# Designing an antibody Fv against a Rhodococcus DUF7264 domain-containing protein

The starting design is an antibody Fv that sits across strands and a neighboring helix of its target, a DUF7264 domain-containing protein from Rhodococcus. Every structure and outcome here is a computed view of the interface, not a laboratory measurement.

Target sequence: MADALNDTKKIVRPLELTRGEDFQLIVRPQSGLFQTGTTARIDFFTDPDAGSVTASWSASVSTAQAVWKVESEVADLVKVGTAYLLYFSFPGSPRIDFCRAYGNVVRAQPRSKIS

Starting design: VH: QVQLQESGPGLVKPSETLSLTCTVSGGSVSSRNVAHGWIRQPPGKGLEWIGSINYSRTTYYNPSLKSRVTISVDTSKNQFSLKMNSMTAADTAVYYCARAAEIPYGRDGSLTGLIFYYWGQGTLVTVSS VL: QSALTQPPSVSGAPGQRVAISCTGSSANIGGGFPVHWYQQLPRTAPKLLIYGNSDRFSGVPDRFSGSQSGTSASLVITGLQPEDEADYFCQSLDSSLNSQVFGTGTKVTVL

In silico complex, binder last:
């Protein structure tokens, strides 16, 4: 059975941020190349029911990949438990938006320093 | 850690143009998802946003000042700058540069919120004959 | 005519609670644009204190808290300390002006 066009479940994954480190993420197309004019971003919400955006990170998108690099000072503004949506916007009339993933922010617990 | 430092003249004559520069160190003036802005504070008064510029060089200006303000970036020097024409005594203020997280609202991003998480120390500009 | 209005001053004794209001409109706070708060110690630059209505910036003590309701926001300082004596400014996006707007500012005095 080949996958139906819309039988992909929404990806529910935690987004891991580490305090004091830059955030980096690379997302590649599931097949082929990204169409020229494709954009991608991660939107963050204080209350997923209210839908208010509290941060938004755009990727650098090439035909091969979408790359996020966000400095730690900006990434550290996002709190643990904040909801996020990662989506792509593909060129068209109108443009087509696709949510690739969603979930909540977690922070890797740093190993205890004996210090 | 990113640091910001204003530089420029402390005294400007009426009707002349103010030119200020902010040097960014410990980070890039072209960092994605970051904007840089100018805020001023007349002595003993509140804060007024002048404008900002983001990594793609899109500029946003306070409508009350827009006709006489230009903000630009020099990536080779890791600096951003403010020019303000037709200075008057009412423009006497401490001028701050700041680095901000940029939050676009709506699908087209025509509205943008800023969180000013780092500020320069400020520079006093006096407009006086 | 500021788009965000704050009381000019509030005061309290050490250990007490003070609250600073920030009154806006449907064009800013009431339109769902988060409120940010800045502390300005005497003769220094402002520094970010609270962002996104209620989140504390790095290094900010938990005695500082923020909230938003309707077209207004509030900054609360509990356990007031002498070093909290400063000017405090709220800030939001205003959609009608397409501009960042700062509140009128509040001087907190510790008695």
């Amino acid at each position: 059975m080949a996958d139906a066009l819309n039988d992909t479940k929404k990806i529910v994954r935690p987004l891991e941020l580490t305090r004091g480190e830059d955030f980096q993420l690379i997302v590649r197309p599931q097949s082929g190349l990204f169409q020229t004019g494709t954009t991608a971003r991660i939107d963050f919400f204080t209350d997923p029911d209210a839908g208010s955006v509290t941060a938004s990170w755009s990727a650098s998108v090439s035909t091969a990949q979408a790359v996020w690099k966000v400095e730690s000072e900006v990434a550290d503004l996002v709190k643990v438990g904040t909801a996020y949506l990662l989506y792509f916007s593909f060129p068209g009339s109108p443009r087509i938006d696709f949510c690739r993933a969603y979930g909540n922010v977690v922070r890797a617990q740093p190993r205890s320093k004996i210090s | 850690q990113v640091q910001l430092q204003e530089s420029g003249p402390g005294l400007v004559k009426p009707s002349e143009t103010l030119s200020l520069t902010c040097t960014v160190s410990g980070g890039s003036v072209s960092s994605r998802n970051v904007a840089h802005g100018w805020i001023r504070q007349p002595p003993g008064k509140g804060l007024e946003w002048i404008g900002s510029i983001n990594y793609s060089r899109t500029t946003y200006y306070n409508p009350s000042l827009k006709s006489r303000v230009t903000i630009s970036v020099d990536t080779s020097k890791n600096q951003f700058s403010l020019k303000m024409n037709s200075m008057t005594a009412a423009d006497t203020a401490v001028y701050y540069c700041a680095r901000a997280a940029e939050i676009p609202y709506g699908r087209d991003g025509s509205l943008t919120g800023l969180i000013f998480y780092y500020w320069g120390q400020g520079t006093l500009v006096t407009v006086s004959s | 005519q500021s788009a965000l209005t704050q009381p000019p001053s509030v005061s309290g004794a050490p250990g007490q609670r003070v609250a600073i209001s920030c009154t806006g409109s449907s064009a800013n706070i009431g339109g769902g644009f988060p409120v940010h708060w800045y502390q300005q110690l005497p003769r220094t630059a402002p520094k970010l204190l609270i962002y996104g209505n209620s989140d504390r910036f790095s290094g900010v003590p938990d005695r500082f808290s923020g909230s938003q309701s309707g077209t207004s926001a509030s900054l609360v300082i509990t356990g007031l300390q002498p070093e909290d004596e400063a000017d405090y400014f709220c800030q939001s996006l205003d959609s009608s002006l397409n501009s960042q707007v700062f509140g009128t500012g509040t001087k907190v005095t510790v008695l």

Numbering is sequential along each chain. H: and L: mark the binder's heavy and light chains, and unprefixed residues belong to the target.

In CDR-H1, H:Arg32 and H:Asn33 meet the target around Ser58. CDR-H3 rests on Thr54, Ala55 and Ser56, reaches Glu73 and Val74 in the helix, and forms salt bridges with Glu71 and Asp97. The light chain covers Leu77 and Lys79. Each mutant is compared with the parent sequence, the best design so far, and its changes carry forward only if it improves on that parent.

1. Q: H:Arg99 in CDR-H3 forms a salt bridge with Glu71, while framework residue L:Tyr51 rests on Leu77 and hydrogen-bonds to its backbone. What does H:R99H + L:Y51L do? A: Predicted binding stays about the same. The pose shifts, both old attachments disappear, and H:Tyr117 loses its contacts. New ones may compensate: L:Leu51 and H:Ile115 reach Thr54, H:Val2 meets Glu73, and H:Ser31 hydrogen-bonds to Glu71.

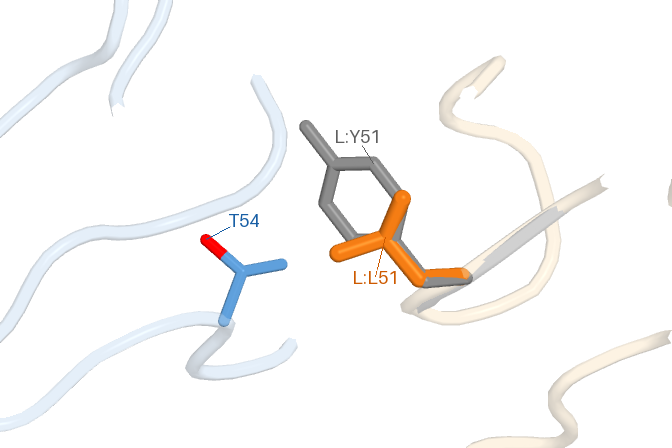
L:Y51L near Thr54, with the old binder laid onto the new pose, the old side chain gray, the new one orange and the target blue. Throughout, dashed lines are the polar contacts of just the one model drawn; the discussion ignores those that don't recur across predictions.

2. Q: H:Asn33 lies against Trp57 and hydrogen-bonds to Ser58, H:Tyr55 in CDR-H2 also bonds to Ser58, and H:Ile103 in CDR-H3 covers Thr54 and Ala55. How does H:N33Q + H:Y55R + H:I103Y fare? A: It is predicted to impair binding severely. No reliable pose emerges. Longer side chains may crowd the strand, but no single change can be blamed.

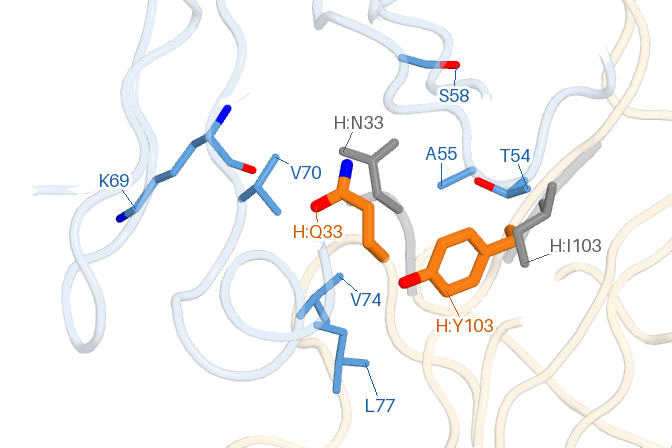
H:N33Q and H:I103Y with Thr54, Ala55, Ser58 and Val74.

3. Q: H:Arg32 hydrogen-bonds to Ser58 and the Ala59 backbone, lying along Ala59 and Ser60. What follows from H:R32S? A: It is predicted to improve binding, and the mutant becomes the parent sequence. The serine only grazes Lys69, but neighboring H:Ser31 gains a hydrogen bond to Glu71. A small side chain may let CDR-H1 settle more comfortably, outweighing the lost contacts.

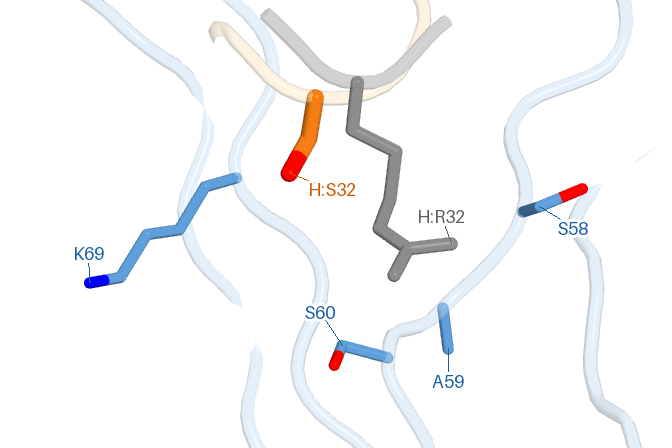
H:R32S with Ser58, Ala59, Ser60 and Lys69.

4. Q: In CDR-H3, H:Gly106 brushes Arg41, H:Arg107 forms a salt bridge with Asp97, and H:Ile115 skims Leu77. What about H:G106S + H:R107H + H:I115V? A: The calculation disfavors it. H:Ser106 and H:His107 hold no lasting contact, and H:Ser31 releases Glu71. Gains elsewhere, including H:Val115 against Leu77, fall short. Histidine, shorter and mostly neutral, probably cannot replace arginine beside Asp97.

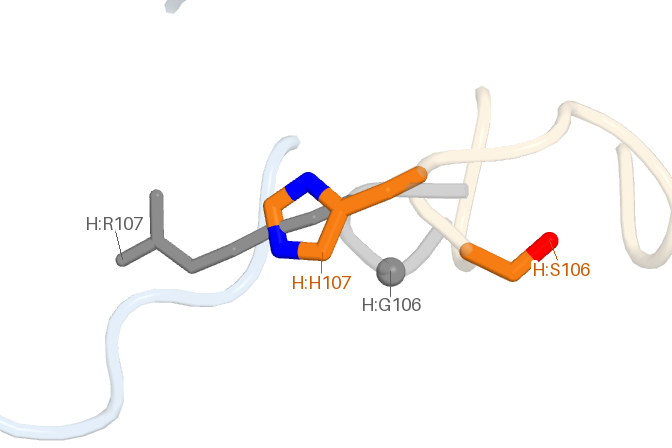
H:R107H and H:G106S, with the old binder laid onto the new pose.

5. Q: In CDR-H1, H:Ser31 hydrogen-bonds to Glu71 and H:Val34 leans on it, while L:Tyr51 holds Leu77. What happens with H:S31H + H:V34K + L:Y51L? A: It is predicted to destabilize the complex greatly, leaving the binder's placement uncertain. Since mutant 1 tolerates L:Y51L, added bulk near Glu71 is a plausible cause.

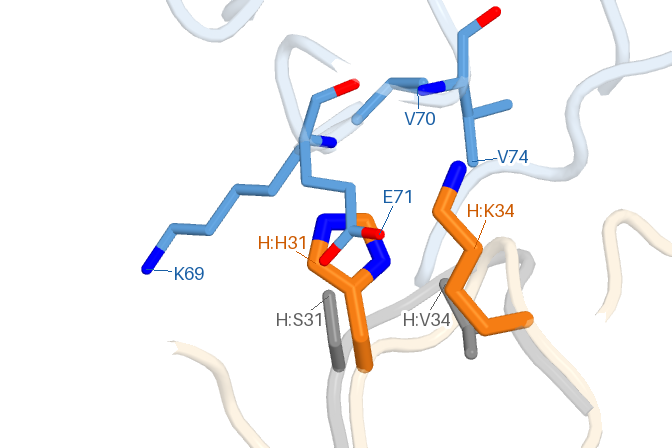
H:S31H and H:V34K, laid onto the parent's pose, with Lys69, Val70, Glu71 and Val74.

6. Q: H:Tyr55 now only brushes Ser58, and H:Glu102 in CDR-H3 grazes Ser56. Does H:Y55T + H:E102D matter? A: The calculation shows no clear preference, so the parent stays. The threonine makes no lasting contact and the aspartate still grazes Ser56, suggesting that both original side chains contribute little.

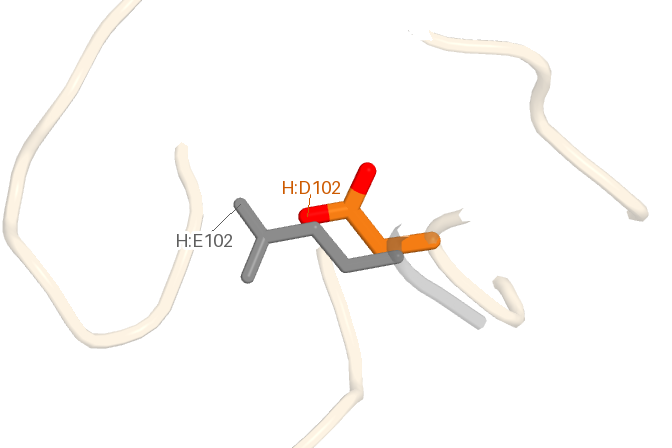
H:E102D, with no target residue close enough to draw.

7. Q: H:Asn33 touches Trp57 and hydrogen-bonds to the Ser58 backbone, while H:Arg107 pairs with Asp97. How does H:N33M + H:R107I compare? A: It is strongly disfavored by the calculation. There is no trustworthy pose to inspect, but nonpolar side chains cannot supply the same hydrogen bond or charge pair, and either loss could matter.

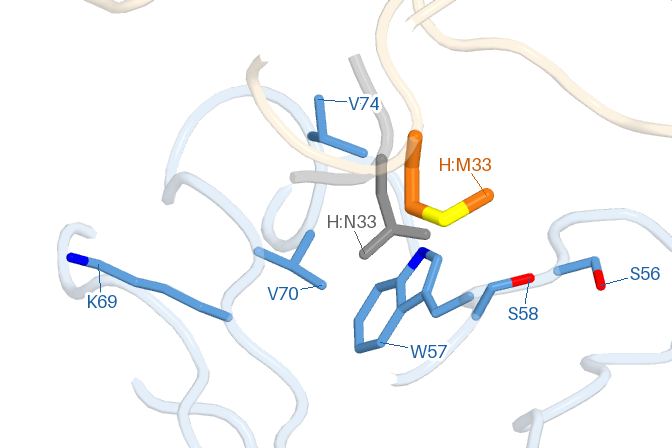
H:N33M with Ser56, Trp57, Ser58 and Lys69.

8. Q: H:Tyr55 skims Ser58, and H:Arg99 pairs with Glu71. What does H:Y55R + H:R99N bring? A: It is predicted to impair binding. H:Arg55 gains a hydrogen bond to Ser60, but H:Asn99 loses hold of the target. The missing salt bridge may be costly here because the compensating contacts of mutant 1 do not arise.

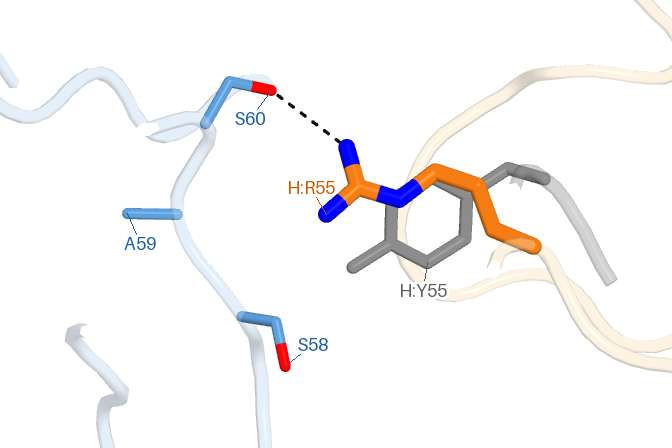
H:Y55R with Ser58, Ala59 and Ser60.

9. Q: L:Asp55 in CDR-L2 lies against Lys79 and forms a salt bridge with it. What is the effect of L:D55S? A: Predicted binding is essentially unchanged, and the parent is kept. The serine hardly reaches Lys79. A charge pair with this loop residue may be worth little, perhaps because water competes for both partners.

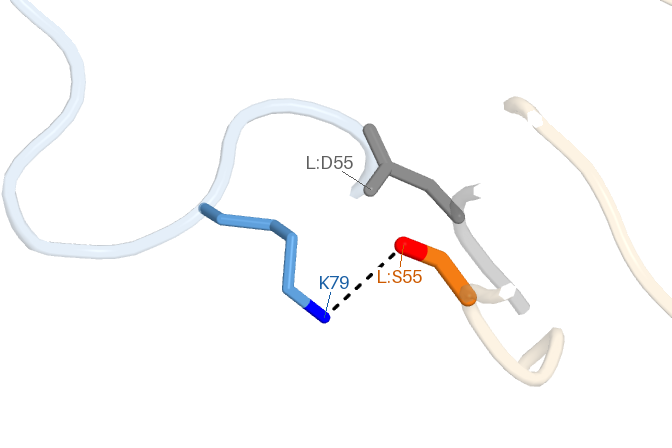
L:D55S beside Lys79.

10. Q: H:Ala101 in CDR-H3 sits against Val74 in the target's helix. What does H:A101M do there? A: It is predicted to destabilize the complex severely, and no dependable pose remains. This change stands alone, so the effect is its own. The space against Val74 probably fits a methyl group but not a long side chain, even a hydrophobic one.

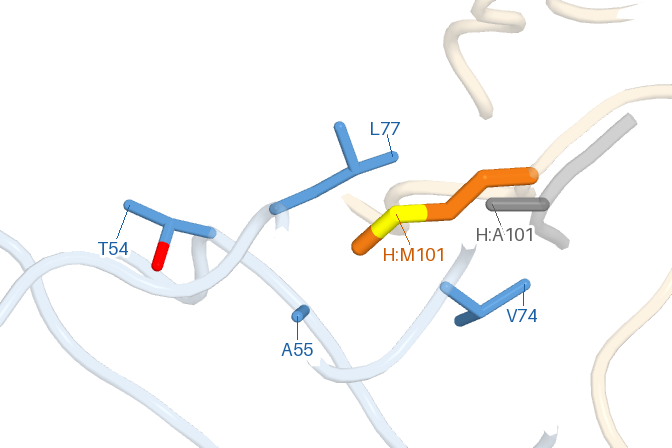
H:A101M with Thr54, Ala55, Val74 and Leu77.

11. Q: H:Arg99 pairs with Glu71, and H:Ile103 covers Thr54 and Ala55. Where does H:R99N + H:I103E lead? A: The calculation disfavors it heavily and cannot place the binder reliably. H:R99N also appears in the milder setback of mutant 8, which suggests an extra penalty for putting a charge where isoleucine meets the strand.

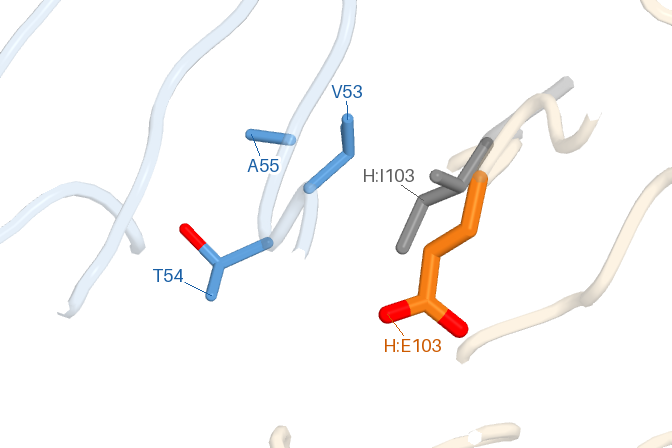
H:I103E, laid onto the parent's pose, with Val53, Thr54 and Ala55.

12. Q: In CDR-H3, H:Ile115 skims Leu77, while H:Tyr118 rests on Glu73 and hydrogen-bonds to it. How does H:I115V + H:Y118M turn out? A: It is predicted to impair binding. Neither new residue keeps a stable contact. Losing the tyrosine's ring and hydroxyl seems the likelier cause, although H:I115V also occurs in disfavored mutant 4.

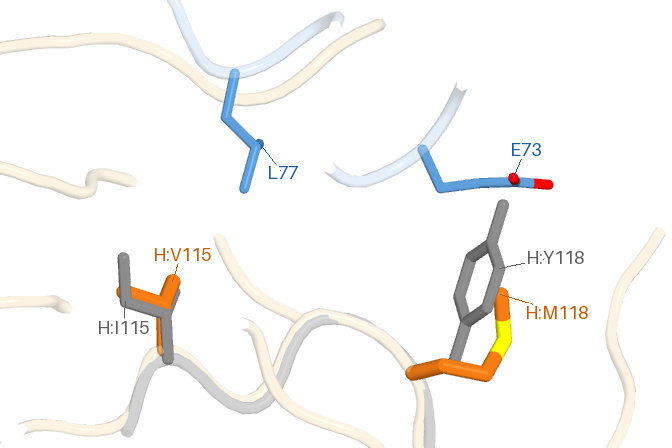
H:Y118M and H:I115V with Glu73 and Leu77.

13. Q: H:Tyr105 in CDR-H3 brushes Val53, and L:Tyr51 both touches and hydrogen-bonds to Leu77. What comes of H:Y105W + L:Y51L? A: The pair is predicted to destabilize the complex. The tryptophan lies on Ser52, and the leucine still touches Leu77 but has no hydroxyl for its backbone. That lost bond may matter without the shifted pose of mutant 1, though the tryptophan could also be responsible.

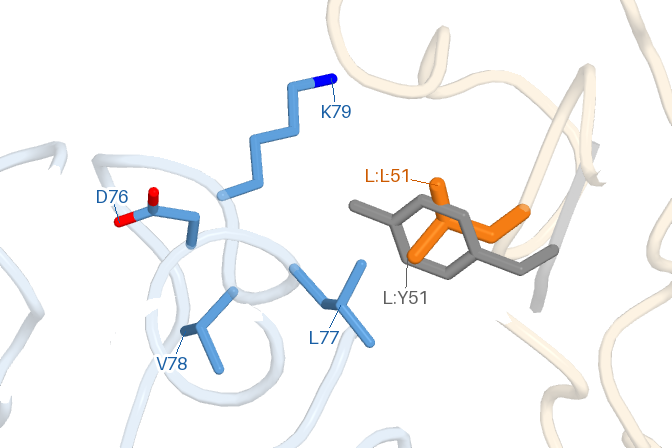
L:Y51L with Asp76, Leu77, Val78 and Lys79.

14. Q: In CDR-H3, H:Pro104 rests on Ser56 and H:Gly106 just reaches Arg41. What about H:P104L + H:G106D? A: The pair is predicted to stabilize the complex, and both changes enter the parent sequence. H:Leu104 lies against Arg41 and Ser56, and its backbone hydrogen-bonds to Ser56. The H:Asp106 backbone bonds to Arg41. Replacing proline frees a backbone NH, and an acid may suit the nearby arginine, but neither change is tested alone.

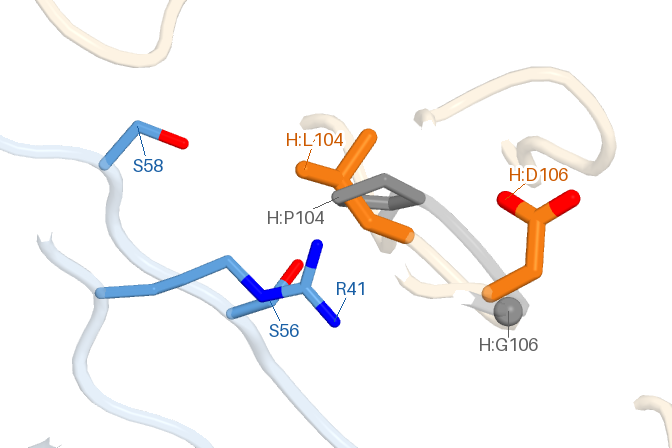
H:P104L and H:G106D with Arg41, Ser56 and Ser58.

15. Q: H:Ala101 touches Val74, H:Arg107 pairs with Asp97 and bonds to Arg41 through its backbone, and L:Asp55 pairs with Lys79. How does H:A101P + H:R107Y + L:D55N fare? A: It is disfavored by the calculation. The proline only grazes Leu77, the tyrosine moves to Ser89 and Arg95, and the asparagine rests on Lys79. New bonds to Glu73 and Val53 apparently cannot offset losses that include Val74 and Asp97.

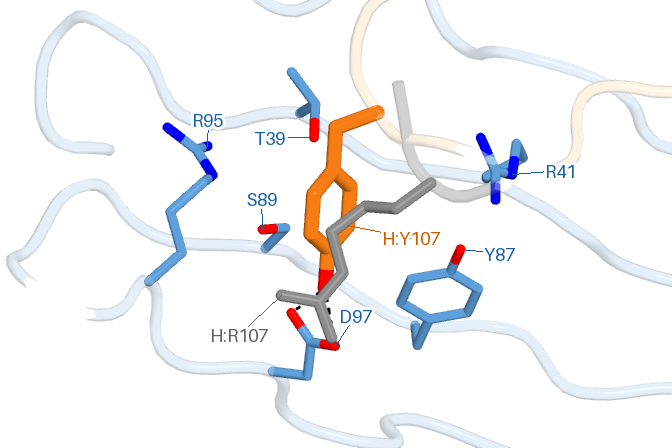
H:R107Y with Arg41, Tyr87, Ser89, Arg95 and Asp97.

16. Q: With H:Ala101 on Val74 and H:Arg107 holding Asp97 and Arg41, what does H:A101P + H:R107Y do by itself? A: It is predicted to impair binding severely. The proline keeps Val74, while the tyrosine lies on Arg95, so the lost Asp97 salt bridge is a shared suspect, alongside proline's rigidity. Mutant 15 differs only by L:D55N, which appears to soften the damage.

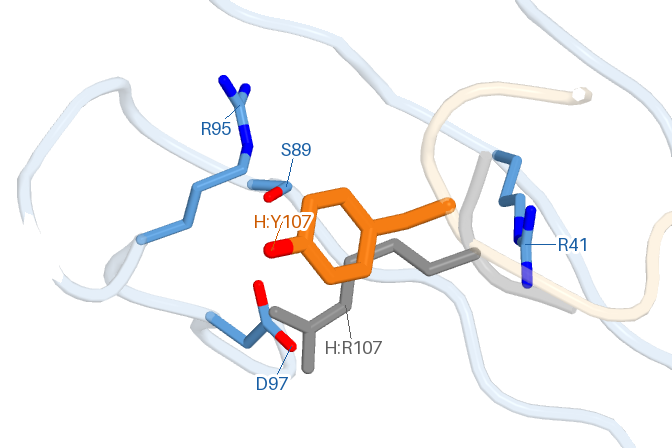
H:R107Y with Arg41, Ser89, Arg95 and Asp97.

17. Q: In CDR-H3, H:Leu114 has no lasting target contact and H:Ile115 skims Leu77, while L:Asp55 in CDR-L2 pairs with Lys79. What follows from H:L114H + H:I115L + L:D55N? A: It is favored by the calculation and becomes the parent sequence. The new heavy-chain residues engage no more than the old, and L:Asn55 touches Lys79 without a salt bridge. H:Arg107 adds packing against Asp97, while H:Leu104 loses its packing against Ser56. These contacts do not explain the gain, though mutants 15 and 16 hint that L:D55N contributes.

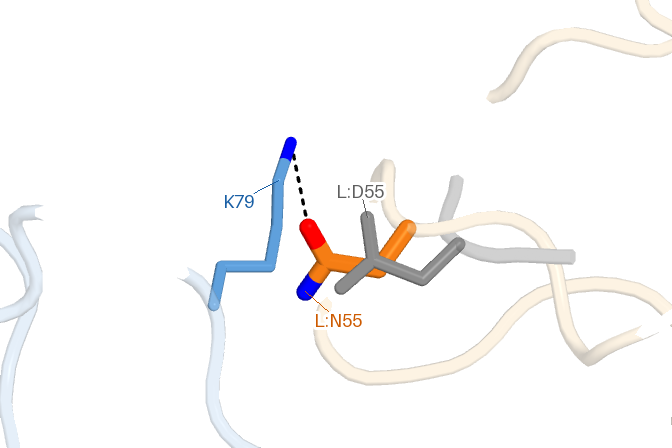
L:D55N beside Lys79.

Mutant 17 is the best design overall, combining H:R32S + H:P104L + H:G106D + H:L114H + H:I115L + L:D55N. It is predicted to improve binding greatly over the start, and its interface is modelled with confidence.

Final design: VH: QVQLQESGPGLVKPSETLSLTCTVSGGSVSSSNVAHGWIRQPPGKGLEWIGSINYSRTTYYNPSLKSRVTISVDTSKNQFSLKMNSMTAADTAVYYCARAAEILYDRDGSLTGHLFYYWGQGTLVTVSS VL: QSALTQPPSVSGAPGQRVAISCTGSSANIGGGFPVHWYQQLPRTAPKLLIYGNSNRFSGVPDRFSGSQSGTSASLVITGLQPEDEADYFCQSLDSSLNSQVFGTGTKVTVL

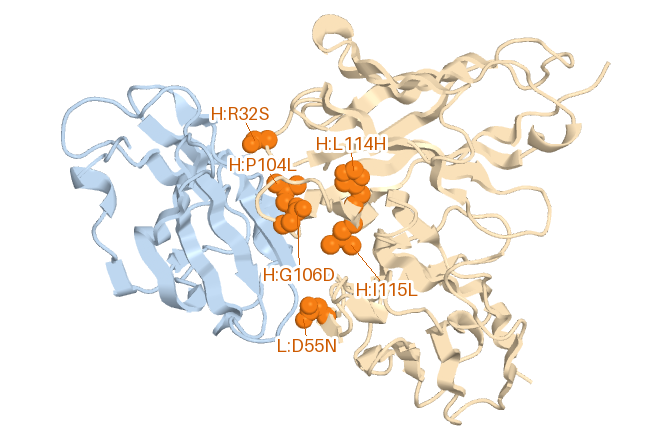
The final complex, with the target pale blue, the binder pale orange and the side chains that differ from the start as orange spheres.

Along this target's strands, the predictions favor close fit and backbone hydrogen bonds. That means a small H:Ser32, a short polar H:Asn33 at Trp57 and Ser58, a hydrophobic H:Ile103 over Thr54 and Ala55, and H:Leu104 together with H:Asp106 at Ser56 and Arg41. At the helix, they favor a tiny H:Ala101 against Val74, with aromatic H:Tyr117 and H:Tyr118 at Glu73, and L:Tyr51 and L:Phe57 on Leu77. Among the target's acids, Asp97 is best served by a positive H:Arg107, and Glu71 is held by H:Arg99 and the H:Ser31 hydroxyl. Lys79 needs no opposite charge.

The predictions most clearly disfavor bulk in place of H:Ala101. With less certainty, because the changes come in groups, they also warn against lengthening H:Asn33, enlarging H:Ser31 and H:Val34, giving H:Ile103 a charge or a ring, and replacing H:Arg107 or H:Tyr118.